# Fitting a nanobody to a RelE/ParE family toxin

Greasy side chains are best buried, while charged ones need water or a partner. A protein surface that mixes the two asks a binder to cover the first kind without stranding the second. That was the problem posed by this target, a bacterial RelE/ParE family toxin from a type II toxin-antitoxin system.

The target sequence: MIGIQWRTKALRQLKKIADQGQREKIFAAVDELRSFPDCRNVKKLKGRDQYRLRVGKWRVIFTKSLEILYIEEVKRRDEHTN

The starting nanobody: QVQLQESGGGLVQAGGSLRLSCTASGRTSSIATMGWFRQAPGKEREFVATVVEVVGRTDYADSVKGRFTISRDNAKNTVYLQMNSLKPEDTAVYYCAAGGGSYLDRVSEVLYWGQGTQVTVSS

Structure prediction before any mutation:
């Protein structure tokens, strides 16, 4: 089973989200990464050793080292058309 | 570096209650989850209860569900373990634990340990 470790930066970013429901949704979606690589809404970023998890209007950047996923950033997605 | 300091242990009769406290200090911004483990003489350290700081999710070992309650005071970086209906089998050294992951129900997930506080439940 893959371990999940939050970087201090990502925890701070999550805590700054004012809406508790959004924080809970993001946290729950990150918990489901225990099934990595068999996960929905995940994309490996080309040219980088990083992955992106999409959660509604948020994106979560994570990296993998050995059997641990490191949650690096939680950011609002830029606007995007369809 | 994070330091964890427990308090509240002691001797209590079966059926009684105790409340343990653990305060975290130092670089606490790296902590995602806090909890409690315990170790009885001659046994391995086992999971008791955990709470996720940012969302308040709690989890308990089956042996303590319904009797123990974990809670936290974010302003003080403190977690509490309210232990009710205590049994002689609950006798152990109770350790505060902290980690950076979403889960803290295995010893391998613990980054920081407290020094431990003795709980003794007499019949």
């Amino acid at each position: 089973m893959i371990g999940i470790q939050w970087r201090t930066k990502a925890l701070r970013q999550l805590k700054k989200i004012a809406d508790q429901g959004q924080r809970e949704k993001i946290f729950a979606a990150v918990d489901e990464l225990r099934s990595f690589p068999d996960c929905r809404n995940v994309k490996k970023l080309k040219g980088r050793d990083q992955y992106r998890l999409r959660v509604g209007k948020w994106r979560v950047i994570f990296t993998k080292s050995l059997e641990i996923l490191y949650i690096e950033e939680v950011k609002r997605r830029d606007e995007h058309t369809n | 570096q994070v330091q964890l300091q427990e308090s509240g242990g002691g001797l209590v009769q079966a059926g009684g209650s105790l409340r343990l406290s653990c305060t975290a200090s130092g670089r606490t911004s790296s902590i995602a989850t806090m909890g409690w483990f315990r170790q009885a003489p001659g046994k391995e350290r086992e999971f008791v209860a955990t709470v996720v700081e940012v969302v308040g999710r709690t989890d308990y070992a089956d042996s303590v569900k319904g009797r123990f309650t974990i809670s936290r005071d974010n302003a003080k970086n403190t977690v509490y373990l309210q232990m009710n209906s205590l049994k002689p089998e609950d006798t152990a050294v109770y350790y505060c634990a902290a980690g950076g992951g979403s889960y803290l129900d295995r010893v391998s997930e613990v980054l920081y340990w407290g020094q431990g506080t003795q709980v003794t439940v007499s019949s």

Every structure and binding effect here was predicted by computer, not measured in a laboratory. Residues are numbered sequentially along each chain, without an antibody numbering scheme. Each round mutated the running best, initially the starting nanobody.

## The strand and the helical face

Round 1 introduced S29->D + G100->R, in CDR1 and CDR3. The starting nanobody had no reliable pose, so neither old residue had assignable contacts. Predicted affinity improved greatly, and the pair was carried forward. D29 formed a salt bridge with the target's R12 and lay against T8. R100 packed on target Q5, hydrogen-bonded to T8 and paired backbone to backbone with W6. Charge matching and strand pairing plausibly settled the pose, though the credit could not be divided.

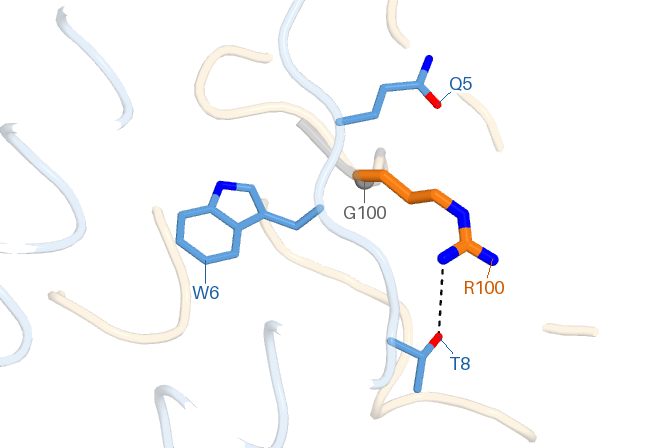
G100->R beside target Q5, W6 and T8, with the old side chain gray, the new one orange and the target's residues blue. These views use one predicted model apiece and draw its polar contacts as dashes; a bond that most other predictions lack is treated as absent in the text.

Round 2 tried S30->R, at a CDR1 serine that grazed the target's T8 and L11. The variant was predicted to bind less avidly than the running best. Arginine made only the same faint contacts, perhaps adding unpartnered positive charge near the target's R12.

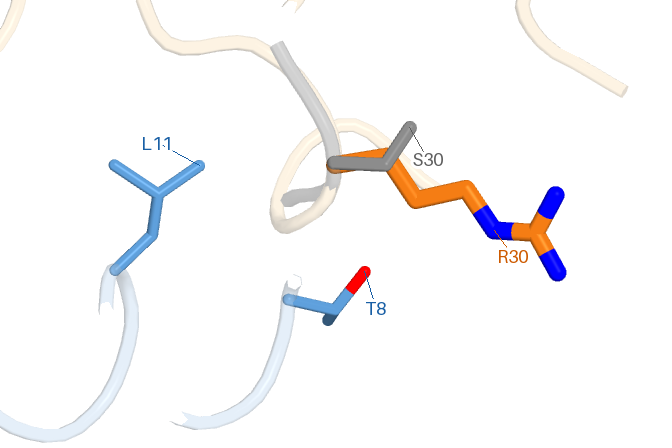
S30->R beside target T8 and L11.

Round 3 combined V55->W + G101->V. In CDR2, V55 rested on target R23, E24 and F27, while CDR3's G101 brushed I4 and Q5. The pair made the modelled interaction much weaker. W55 no longer packed on R23, V101 gained nothing, and the binder's Y103 came off target D31. Extra bulk at either position may have unseated the loops.

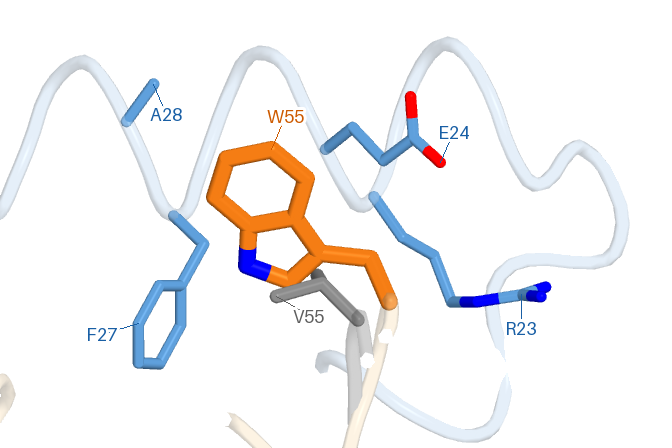
V55->W with target R23, E24, F27 and A28.

Round 4 tested E53->L + V54->L in CDR2. E53 had no lasting contact, whereas V54 lay on the target's L14, K15 and F27. This form was predicted to grip more tightly and became the running best. L54 traded F27 for L11 and gained a backbone hydrogen bond to target R23. Leucine may have fitted this greasy patch better, but L53, despite making no steady contact, could also have contributed.

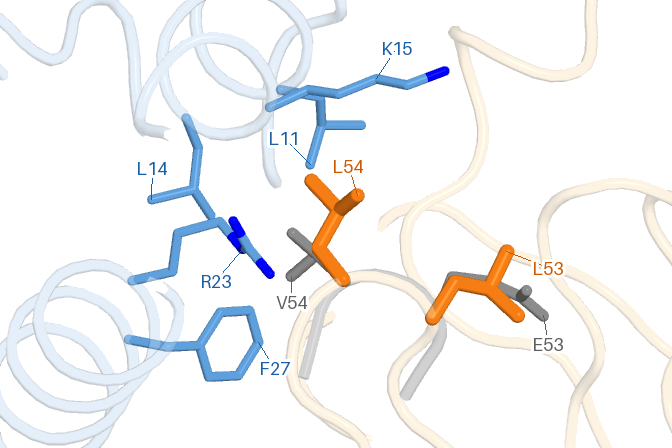
E53->L + V54->L near target L11, L14, K15, R23 and F27.

Round 5 made V55->G, removing the side chain that sat on target R23, E24 and F27. Computed affinity fell below the running best. Glycine scarcely reached E24 and F27, and neighboring L54 lost its backbone bond to R23. Valine probably both covered the helix and steadied the loop.

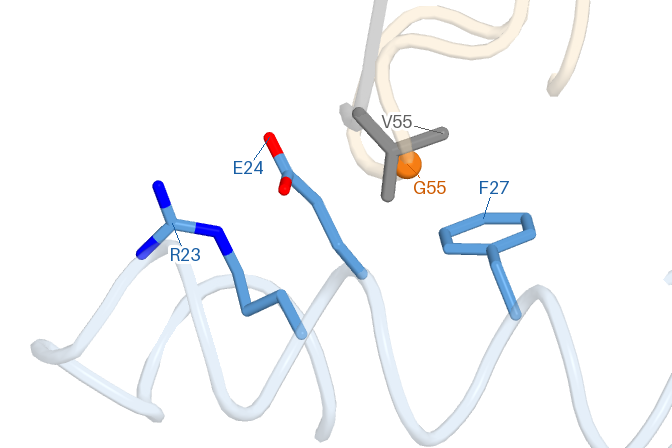
V55->G with target R23, E24 and F27.

## Around the target's W6, R12 and D31

Round 6 paired D29->S + S102->H. D29 held the salt bridge to target R12, and CDR3's S102 hydrogen-bonded to W6 and D31 while touching F27. The variant was expected to bind about as well as the running best and was not kept. S29 merely packed on R12. H102 preserved both hydrogen bonds, packed more broadly from I4 to D31 and bonded to I4's backbone, while binder Y103 gained a bond to D31. Gains in CDR3 may have offset the lost salt bridge.

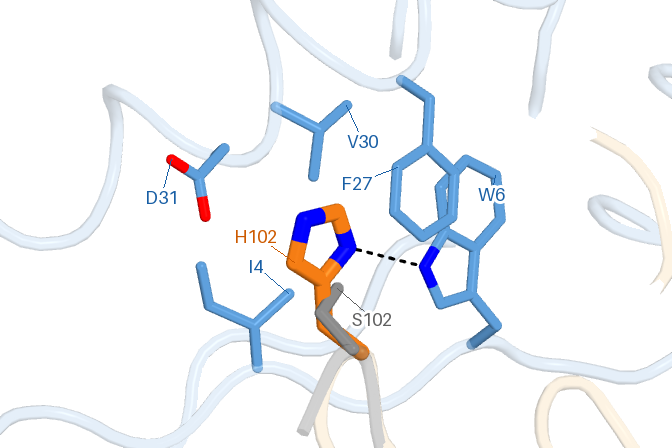
S102->H among target I4, W6, F27, V30 and D31.

Round 7 brought R27->Y + S30->P to CDR1. The binder's R27 sat near the like-charged target R12, and S30 now packed on T8. Relative to the running best, the predicted interaction was far weaker. Y27 hydrogen-bonded to R12, but P30 only skimmed T8 and L11, and L54 lost its bond to R23. Proline's rigid backbone may have distorted the loop, although tyrosine could not be cleared.

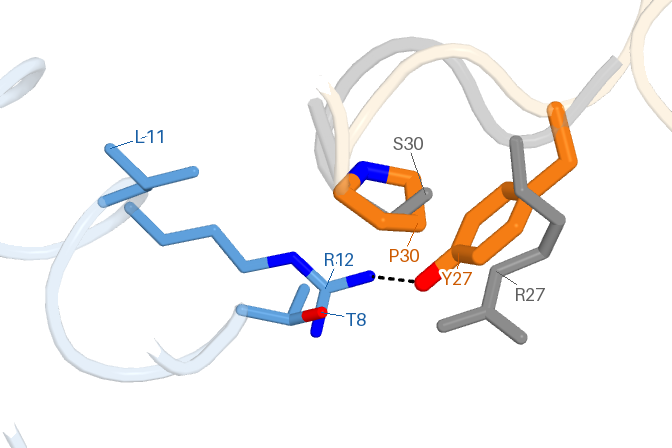
R27->Y + S30->P near target T8, L11 and R12.

Round 8 changed CDR3 with R100->N + S102->Y. R100 bonded to the target's W6 backbone and T8, and S102 to W6 and D31. This form gripped much less tightly in the model. N100 kept the backbone pairing but lost T8, and Y102 lay on F27 and D31 without serine's hydrogen bonds. The salt bridge from binder R57 to D31 also vanished. Together, these polar losses were a plausible cause.

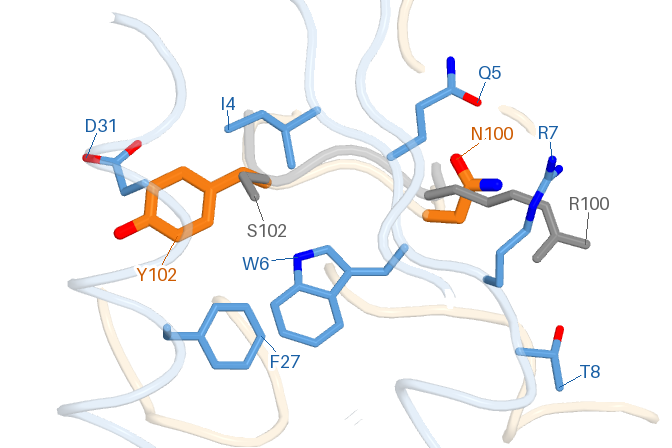
R100->N + S102->Y with target I4 through T8, F27 and D31.

Round 9 tried S102->Y + L104->G, replacing the serine bonded to target W6 and D31 and a CDR3 leucine with no persistent contact. Predicted affinity was essentially retained, and the running best stood. Y102 packed only on F27, and G104 stayed clear of the target. Serine's bonds were evidently dispensable here. That cast suspicion on R100->N in round 8, unless G104 had helped accommodate the tyrosine.

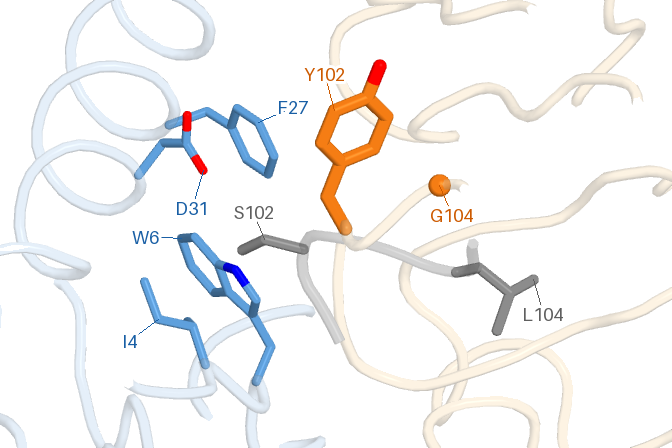
S102->Y + L104->G near target I4, W6, F27 and D31.

Round 10 combined A32->P + G101->A. CDR1's A32 packed on target L11, and G101 lightly touched I4 and Q5. The variant was predicted to bind far less avidly. P32 added contacts with W6 and F27, while A101 just brushed I4. Elsewhere, binder V55 left F27, and both R57 and S102 lost their bonds to D31. Crowding by either new residue may have displaced these partners.

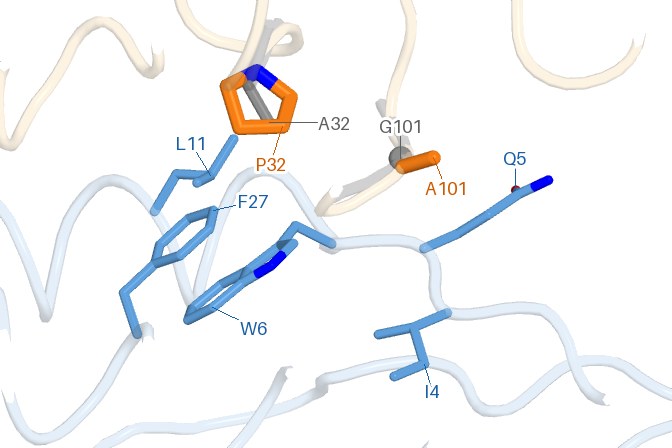
A32->P + G101->A with target I4, Q5, W6, L11 and F27.

## CDR1 and CDR2 along the helices

Round 11 tested S30->F + V55->G, at residues resting on target T8 and on R23, E24 and F27, respectively. The pair made the computed interaction much weaker, and no trustworthy pose emerged. G55 alone had been less damaging, suggesting that the bulky phenylalanine added to the harm.

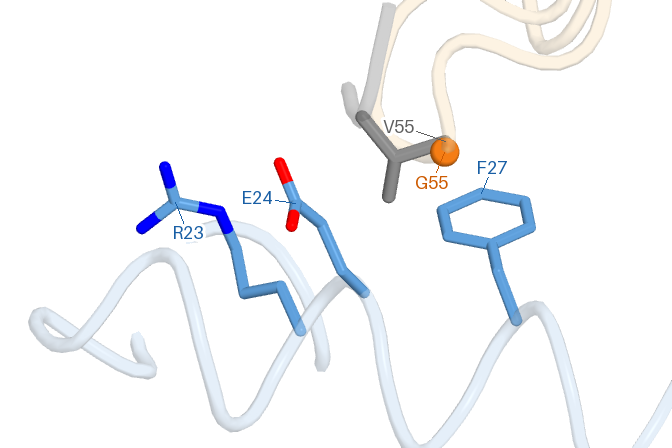
V55->G at the site of target R23, E24 and F27.

Round 12 made S30->D + S102->Y, exchanging one serine against target T8 and another bonded to W6 and D31. This form was predicted to grip far less tightly, again without a dependable pose. Since Y102 had been tolerated alongside G104, aspartate at 30 was a suspect, but there were no contacts to confirm it.

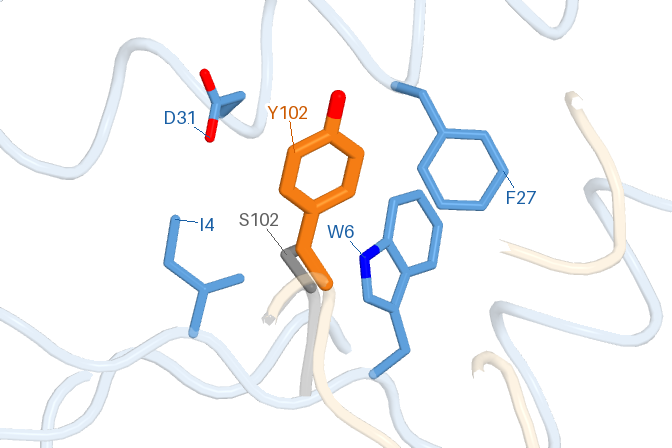
S102->Y at the site of target I4, W6, F27 and D31.

Round 13 tried L54->I. The leucine covered target L11, L14 and K15 and made a backbone bond to R23. Modelled affinity declined from the running best. Isoleucine packed on L14, K15, R23 and F27 but lost L11 and the bond, and binder V55 came off R23. Since the two side chains are isomers, shape was the likely cause.

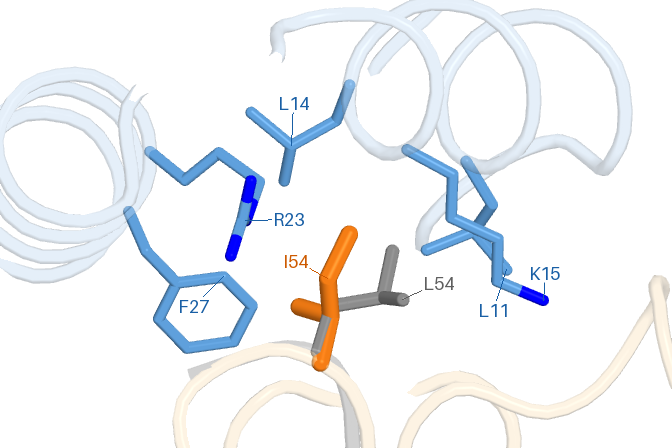
L54->I among target L11, L14, K15, R23 and F27.

Round 14 introduced L54->Y + V55->H, replacing the aliphatic pair that spanned the target's helices from L11 to F27. The variant was expected to bind much less avidly, and its placement became uncertain. The larger, more polar rings may have fitted this surface poorly.

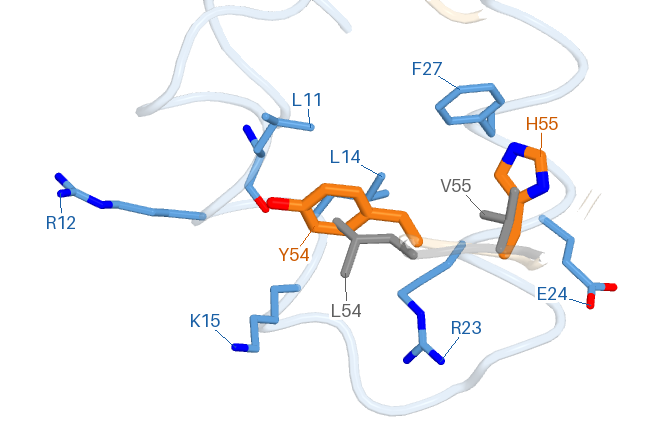
L54->Y + V55->H laid onto the earlier design's pose, near target L11, L14, K15, R23, E24 and F27.

Round 15 paired D29->Q + A32->L, altering the salt bridge partner of target R12 and the alanine on L11. The predicted interaction became far weaker. Q29 gave up the bridge for a backbone hydrogen bond with K15, L32 reached W6 and F27, and binder R100 gained a bond to W6's backbone. However, L54 lost its hold on K15 and R23, and V55 also left R23. As with proline, a larger residue at 32 may have pushed CDR2 aside.

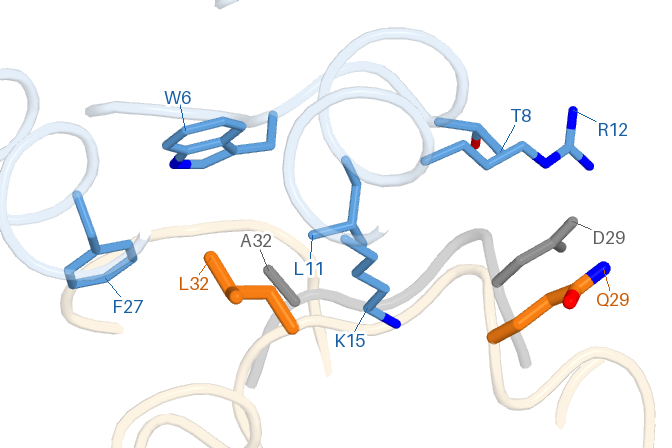
D29->Q + A32->L with target W6, T8, L11, R12, K15 and F27.

## Between strand and helix, and at the rim

Round 16 made S102->N, at the serine touching target F27 and bonded to W6 and D31. This form gripped more tightly in the model and became the running best. Asparagine kept those contacts and also packed on I4. Around it, binder R57 settled on F27, R100 gained a bond to W6's backbone, and Y103 bonded to D31. The slightly longer polar side chain seemed to fill the space while preserving the hydrogen bonds.

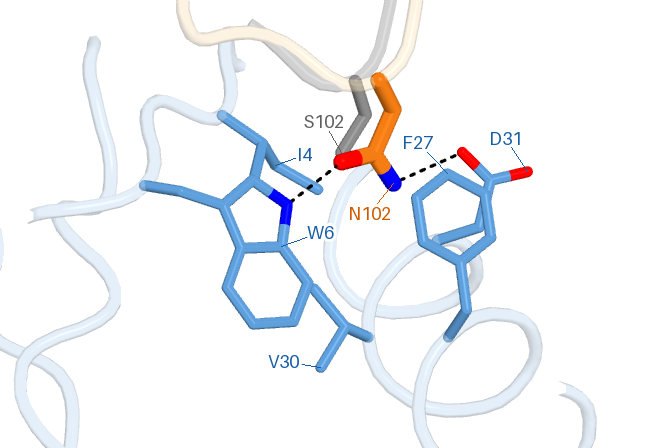
S102->N among target I4, W6, F27, V30 and D31.

Round 17 tested R27->N, removing the binder's positive charge near target R12. Computed affinity held about level, so the mutation was not adopted. N27 grazed T8 and R12, and binder D29 gained a salt bridge with K15. Repulsion at this edge had apparently cost little.

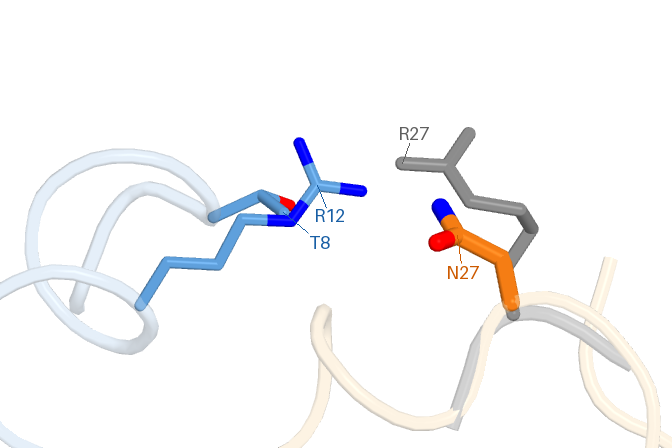
R27->N beside target T8 and R12.

Round 18 combined I31->Y + V52->M. CDR1's I31 hardly touched target L11, and CDR2's V52 packed on F27. The variant was expected to bind less avidly than the running best. Both replacements kept the same partners, and binder R100 picked up Q5. But S30 left T8, and Y103 lost hydrogen bonds to target D31 and R34, suggesting that the added bulk shifted the binder.

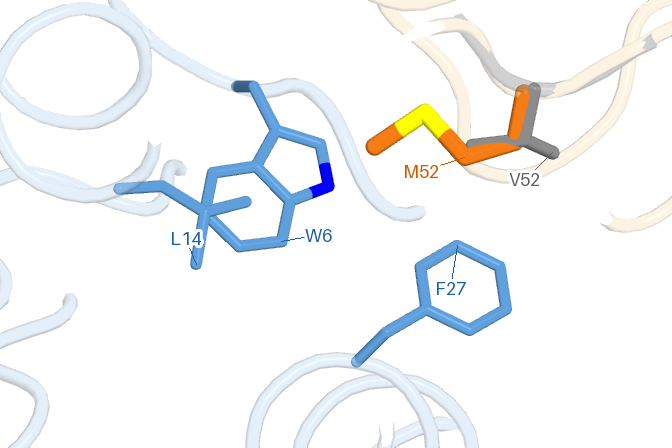
V52->M with target W6, L14 and F27.

Round 19 tried I31->L + L54->V. I31 skimmed target L11, while L54 covered L11, L14 and K15 and bonded to R23. The predicted interaction was neither stronger nor weaker, and the running best stayed. L31 still only skimmed L11, and V54 kept just L14 and K15. Binder D29 shifted its packing from R12 to T8, which S30 left. The contacts did not explain the tie, which cautioned against crediting L54 alone for round 4.

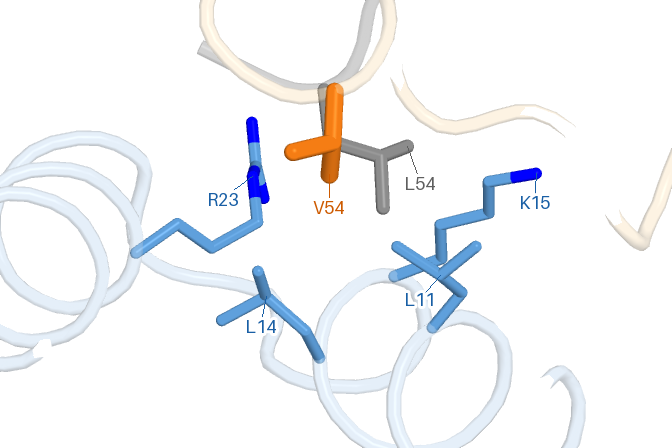
L54->V with target L11, L14, K15 and R23.

## What this target wants

The best design came from round 16 and carried S29->D + E53->L + V54->L + G100->R + S102->N. It had a confidently modelled interface and was predicted to bind far better than the start.

Its sequence: QVQLQESGGGLVQAGGSLRLSCTASGRTDSIATMGWFRQAPGKEREFVATVVLLVGRTDYADSVKGRFTISRDNAKNTVYLQMNSLKPEDTAVYYCAAGRGNYLDRVSEVLYWGQGTQVTVSS

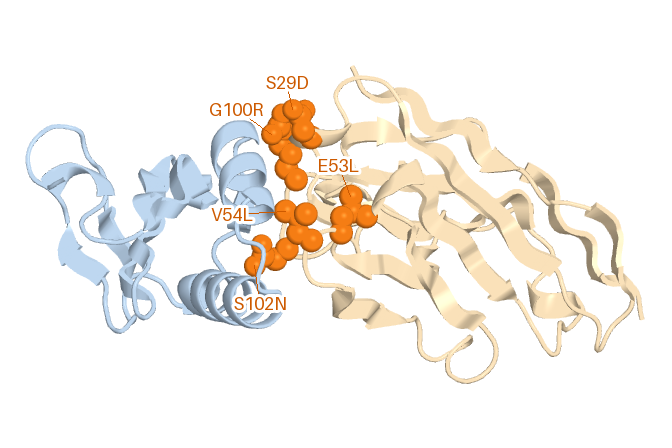
The final complex, with the target pale blue, the binder pale orange and side chains changed from the start as orange spheres.

The predictions favored modest aliphatic side chains on the target's helices: binder V52 on F27, V55 on R23, E24 and F27, and leucine at 54 on L11, L14 and K15. Valine at 54 was tolerated alongside L31, but isoleucine was disfavored.

Polar contacts framed that core. Binder R100 paired with the W6 backbone and bonded to T8, while asparagine at 102, the only mutation predicted to help in isolation, linked W6 and D31. R57 formed a salt bridge with target D31, Y103 bonded to D31 and R34, and an acid at 29 complemented R12.

The predictions also favored leaving binder S30, A32 and G101 small, although most evidence came from paired mutations. They argued against glycine or rings at 55, and against extra bulk that gained local contacts while dislodging neighboring loops.